The target is a DUF4351 domain-containing protein from Cyanophyceae.

Target sequence: MRESVTYQDILQKGQKQGERIGLQLGLQQGKLELVMRLLTRRFGKIPREQEDKMNQLSTVQIEDLAEALLDFQSMSDLVSWLDNNS

Starting binder sequence: SPAVRRLTQLSEAVTDAYGQGDRRALRRHSRALGQAVRRHEDNPDSIPMQAAIDIAQILLRKVS

The predicted pose of the binder on its target:
Amino acid sequence: MRESVTYQDILQKGQKQGERIGLQLGLQQGKLELVMRLLTRRFGKIPREQEDKMNQLSTVQIEDLAEALLDFQSMSDLVSWLDNNS
Amino acid sequence: SPAVRRLTQLSEAVTDAYGQGDRRALRRHSRALGQAVRRHEDNPDSIPMQAAIDIAQILLRKVS
């Protein structure tokens, strides 16, 4: 009886962890996609090298980029930011 | 749904305002997006919408 309850408890915790991880990854991807859309609309196609760097950013870094891009004047500001922050 | 359509339109307005360098429009549309979300108490949290809201709130804070 104790092992049966423990087994069900382990399965429930694993399911809750998987759901939490999936939500976090989805939110991170959605934020990145919006930031990429912002930059693309203003400065044009983001070069592949910079896209690759952006795809490695953490959620905190993506949010930091969202703050920084308000002051960008060109694609080279994105390049410089990524060189200093990724 | 009409709510999702409205939020999508506001997200596009934020994107267009940033693309034009129009900080006044950016502030206006970011505020409108945040207000539209608050009116939906039982808003189904779609991941793209929550992400858009989080970024818009960051932009609003910086352009205010």
């Amino acid at each position: 009886m104790r092992e049966s309850v423990t087994y069900q408890d382990i399965l429930q915790k694993g399911q809750k962890q998987g759901e939490r991880i999936g939500l976090q990854l989805g939110l991170q991807q959605g934020k990145l996609e919006l930031v990429m859309r912002l930059l693309t609309r203003r400065f044009g196609k983001i070069p592949r090298e910079q896209e690759d760097k952006m795809n490695q950013l953490s959620t905190v870094q993506i949010e930091d980029l969202a703050e920084a891009l308000l002051d960008f004047q060109s694609m080279s500001d994105l390049v410089s930011w990524l060189d200093n922050n990724s | 749904s009409p709510a999702v359509r409205r939020l999508t339109q506001l997200s596009e307005a934020v994107t267009d305002a940033y693309g034009q360098g129009d900080r006044r429009a950016l502030r206006r549309h970011s505020r409108a997006l945040g207000q539209a979300v608050r009116r939906h108490e039982d808003n189904p949290d779609s991941i793209p919408m929550q992400a858009a809201i989080d970024i818009a709130q960051i932009l609003l804070r910086k352009v205010s």

All structures and outcomes here are computed predictions, and none is an experimental measurement.

## Step 1: Y18F

Predicted affinity falls with Y18F, so the starting design remains the incumbent. In the binder's first helix, Tyr18 rests against target Leu38, Arg42, Leu69 and Leu70 and hydrogen-bonds to the Leu69 backbone. Phenylalanine lacks only the hydroxyl, yet this variant cannot be placed reliably on the target, suggesting that a polar tip matters here.

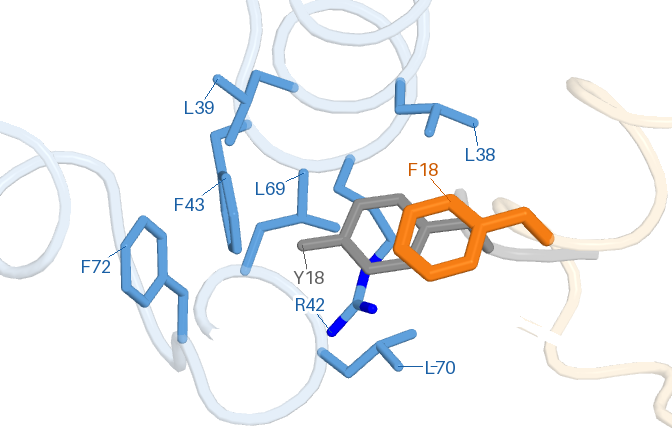
Y18F with target residues including Leu38, Arg42, Leu69 and Leu70; the old side chain is gray, the new one orange and the target's residues blue. Each close-up shows one of several predicted models, with close polar atoms joined by dashes; the description keeps to bonds found in a majority of the models.

## Step 2: E12Y

E12Y is expected to hurt and is discarded. Glu12, in the first helix, forms a salt bridge with target Arg41. Tyrosine instead leans on target Arg37, to which binder Thr15 gains a hydrogen bond. The bulky ring may be a poor fit where a slimmer side chain can engage Arg41.

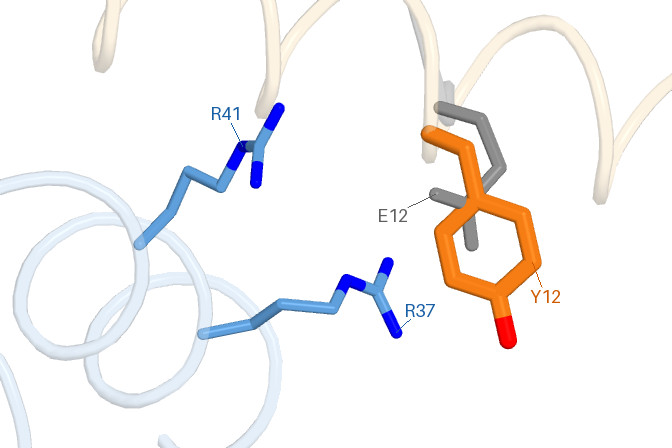
E12Y with target Arg37 and Arg41.

## Step 3: R23L

R23L leaves predicted affinity about level, and the incumbent stands. Arg23, in the second helix, only grazes target Leu70 and Asp71, and leucine just brushes Leu70, so the position appears peripheral. Binder Lys62 gains a salt bridge to Asp71 without evident benefit.

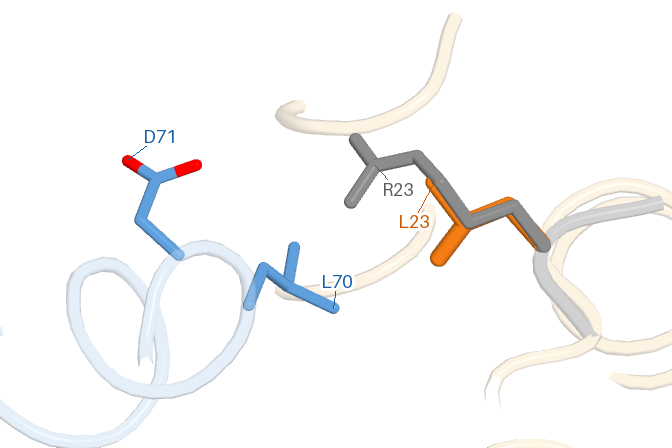
R23L with target Leu70 and Asp71.

## Step 4: D16Q

D16Q is predicted to destabilize the complex severely and is rejected. Asp16, in the first helix, pairs with the positive charge of target Arg41. With the longer, neutral glutamine, the binder's placement becomes uncertain. The salt bridge is plausibly an anchor, although this replacement alters both charge and length.

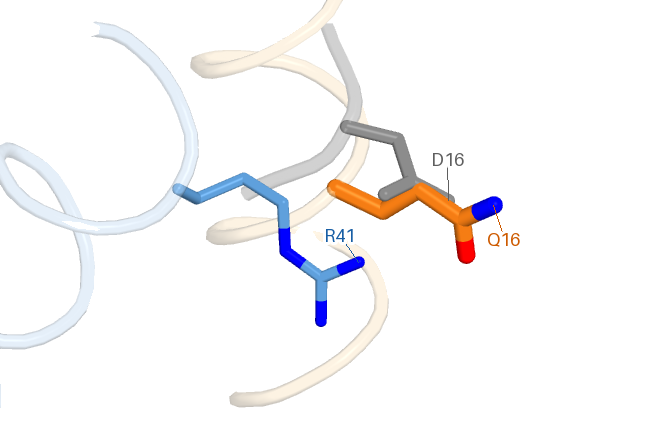
D16Q with target Arg41.

## Step 5: I47V

With I47V, predicted affinity rises, and the variant becomes the incumbent. Ile47, in the third helix, lies against target Leu23, Gly26 and Leu27, and valine keeps Gly26 and Leu27 but loses Leu23. A smaller hydrophobic group may sit more comfortably on this helical surface, though the contacts alone do not explain the gain.

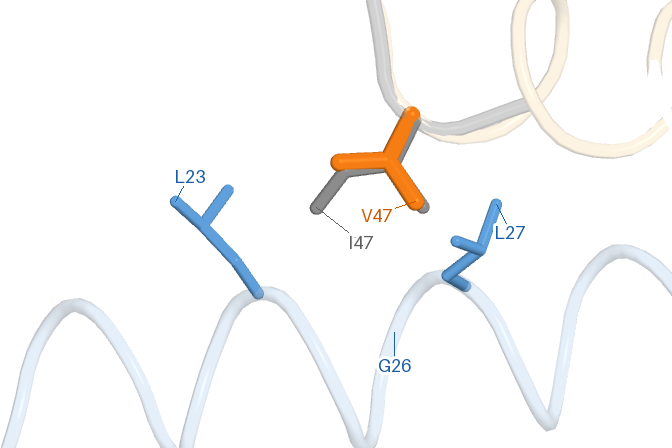
I47V with target Leu23, Gly26 and Leu27.

## Step 6: S11A

The S11A variant is expected to be a weaker binder and is set aside. Ser11, in the first helix, lightly touches target Leu34 and Arg37, whereas alanine, lacking the hydroxyl, makes no consistent contact. Such marginal interactions do not readily account for the decline.

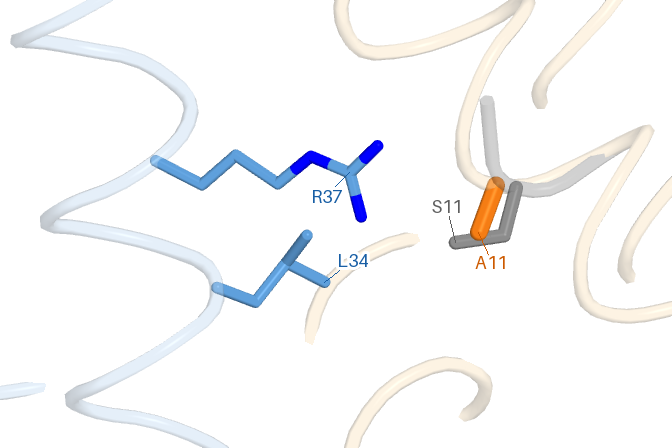
S11A with target Leu34 and Arg37.

## Step 7: R61N

Predicted affinity is lower with R61N, so arginine stays. From the third helix, Arg61 forms a salt bridge with target Glu67. Asparagine has no lasting contact with the target, probably because it lacks both the reach and the charge.

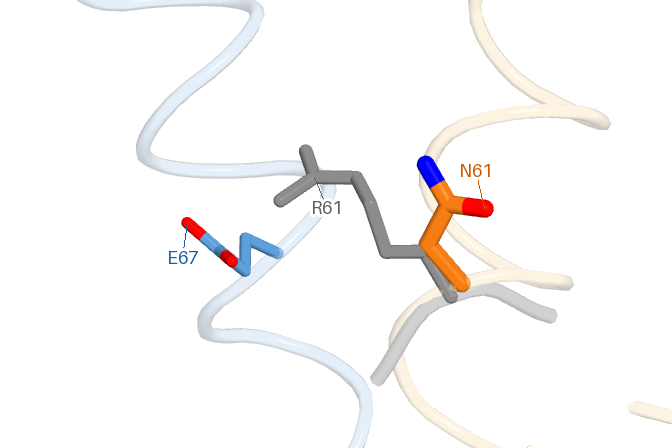
R61N with target Glu67.

## Step 8: D54V

D54V makes little difference to predicted affinity and is not adopted. Asp54, in the third helix, lies along target Lys31 and forms a salt bridge with it. Valine preserves only the packing, and binder Gln50 loses contact with target Leu27. Covering the lysine's hydrocarbon stem may be enough here.

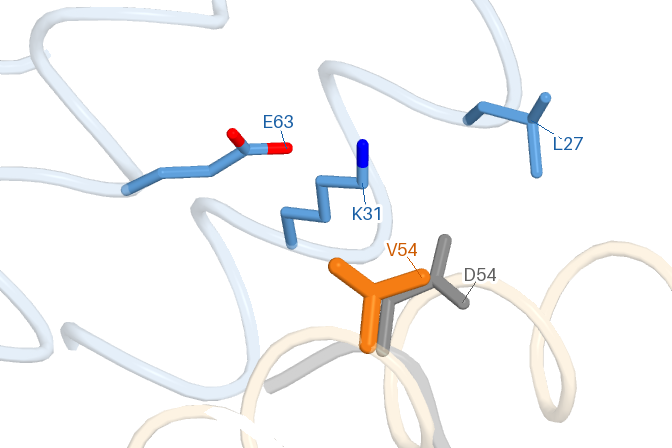
D54V with target Leu27, Lys31 and Glu63.

## Step 9: Y18R

Predicted affinity rises sharply with Y18R, which joins I47V in the incumbent. Arginine retains contact with target Leu70 and forms a salt bridge with Asp71, giving up tyrosine's contacts with Leu38, Arg42 and Leu69, including the backbone hydrogen bond.

Other contacts along the first helix also change. Binder Thr8 now meets target Leu34 and Arg37, binder Glu12 gains a salt bridge to Arg37, and binder Thr15 leaves target Arg37 and Arg41. The gain may reflect both the new charge pair and this resettling. Like tyrosine and unlike phenylalanine, arginine offers the target a polar tip.

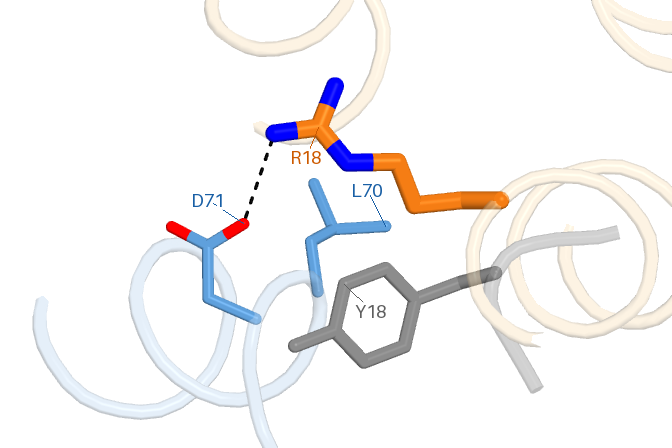
Y18R with target Leu70 and Asp71, the previous binder superimposed on the new pose.

## Step 10: A51Q

A51Q is predicted to destabilize the complex and is dropped. Ala51, in the third helix, sits against target Gly30 and Lys31. Glutamine keeps both, reaches target Leu27 and hydrogen-bonds to its backbone, but binder Val47 loses target Gly26 and binder Gln50 loses Leu27. The added bulk probably disturbs a close fit between the helices.

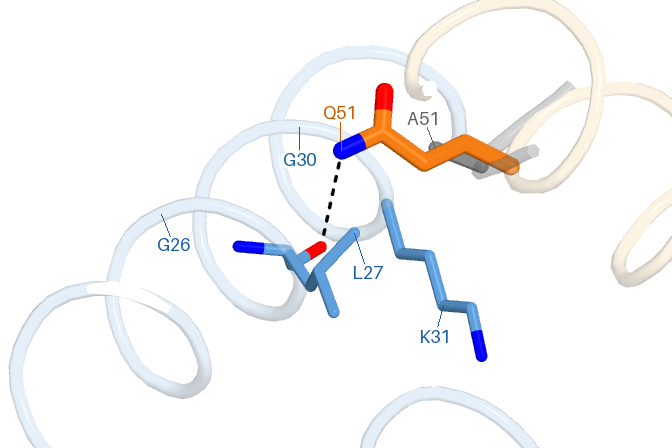
A51Q with target Gly26, Leu27, Gly30 and Lys31.

## Step 11: D54Q

D54Q is expected neither to help nor to hurt, and the incumbent holds. Glutamine still lies along target Lys31, with a hydrogen bond in place of the salt bridge. It also removes a negative charge near target Glu63, so lost attraction and relieved repulsion may cancel.

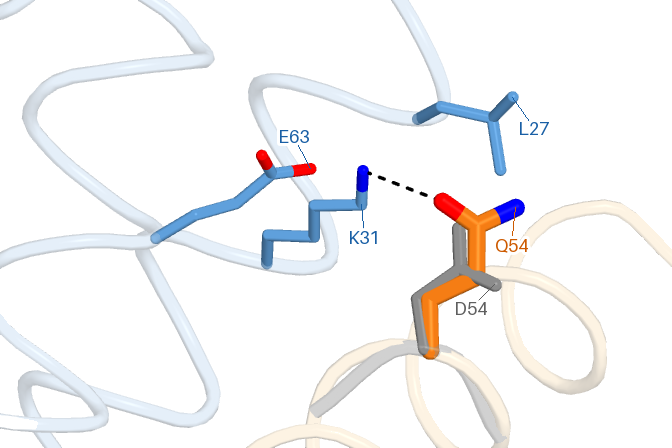
D54Q with target Leu27, Lys31 and Glu63.

## Step 12: A51E

Predicted affinity falls with A51E, and alanine is retained. Glutamate still touches target Gly30 and Lys31 but forms no salt bridge with the lysine, and binder Val47 again loses target Gly26. The parallel with glutamine points to size as the likely problem.

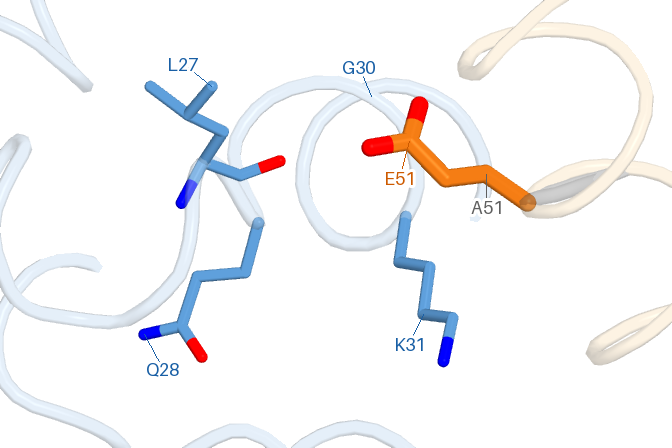
A51E with target Leu27, Gln28, Gly30 and Lys31, the previous binder superimposed on the new pose.

## Step 13: T8I

With T8I, predicted affinity is essentially unchanged, so threonine stays. Either residue at this first-helix position contacts target Leu34 and Arg37. Both are branched near the backbone, and isoleucine's greater hydrophobicity appears to add nothing.

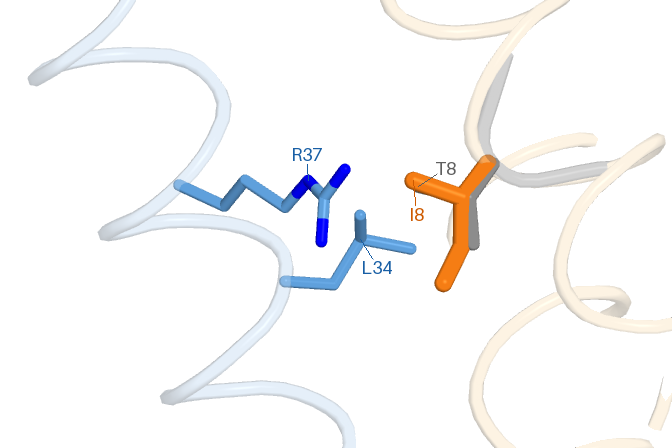
T8I with target Leu34 and Arg37.

## Step 14: E12Q

The E12Q variant is expected to bind about as well as the incumbent and does not displace it. Glutamine loses the salt bridges to target Arg37 and Arg41 but stays against Leu38 and Arg41, while binder Thr8 loses Arg37. Shape may matter more than charge here. That would also fit E12Y, although it was tried before the Y18R rearrangement.

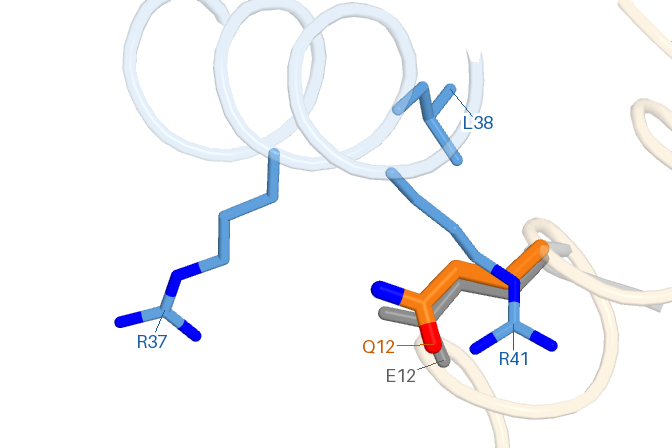
E12Q with target Arg37, Leu38 and Arg41.

## Step 15: D54V

Repeated with Arg18 in place, D54V again leaves predicted affinity level and is not carried forward. Valine keeps contact with target Lys31 while removing both the salt bridge and the like charge near target Glu63, consistent with the trade-off inferred for glutamine.

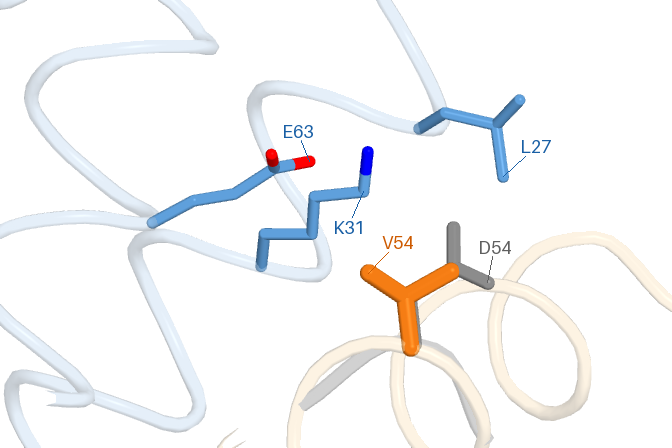
D54V with target Leu27, Lys31 and Glu63.

## Step 16: T15V

T15V has no clear effect on predicted affinity, and the incumbent remains. Thr15, in the first helix, now nestles among target Leu38, Leu69 and Leu70, and valine exchanges Leu70 for Arg42. The two side chains are similar in shape, suggesting that the hydroxyl is dispensable.

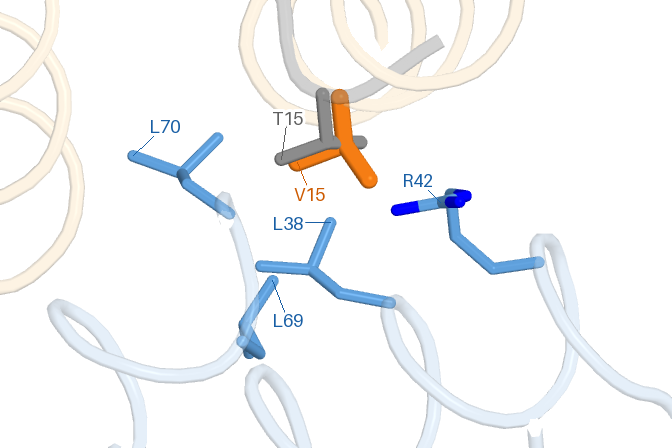
T15V with target Leu38, Arg42, Leu69 and Leu70.

## What the predictions favor

The best design carries I47V+Y18R. Its modelled interface is confident, and its predicted affinity is far higher than that of the starting design.

Final binder sequence: SPAVRRLTQLSEAVTDARGQGDRRALRRHSRALGQAVRRHEDNPDSVPMQAAIDIAQILLRKVS

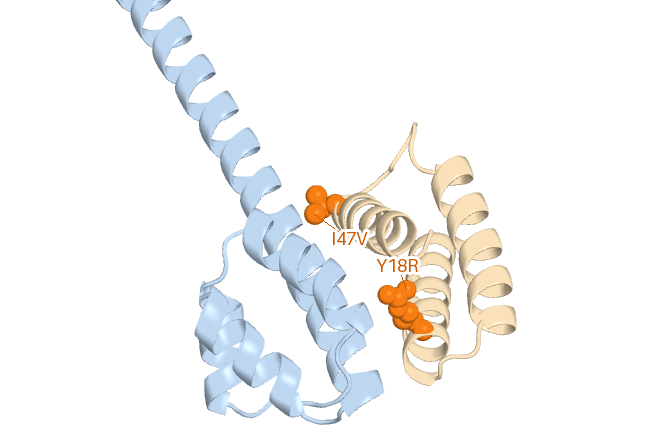
The whole final complex, with the target pale blue, the binder pale orange and the side chains changed by I47V+Y18R as orange spheres.

The predictions favor a binder whose first and third helices cover the target's leucines and pair with nearby charges. On the first helix, they favor arginine at position 18, facing target Asp71, and aspartate at 16, facing target Arg41. Position 12 accepts glutamate or glutamine, while 8 and 15 accept threonine or a similarly branched hydrophobic residue.

On the third helix, they favor small side chains opposite the target's glycines: Val47 at Gly26 and Ala51 at Gly30. Position 54 tolerates aspartate, glutamine or valine against target Lys31. Binder Gln50, Ile55, Ile58, Leu59, Lys62 and Val63 complete the modelled interface, the last three converging on target Leu70, but their preferences are untested.

The predictions argue against phenylalanine at binder position 18, tyrosine at 12, long side chains at 51 and especially glutamine at 16. They also disfavor S11A and R61N, even though neither position is among the final design's main contacts.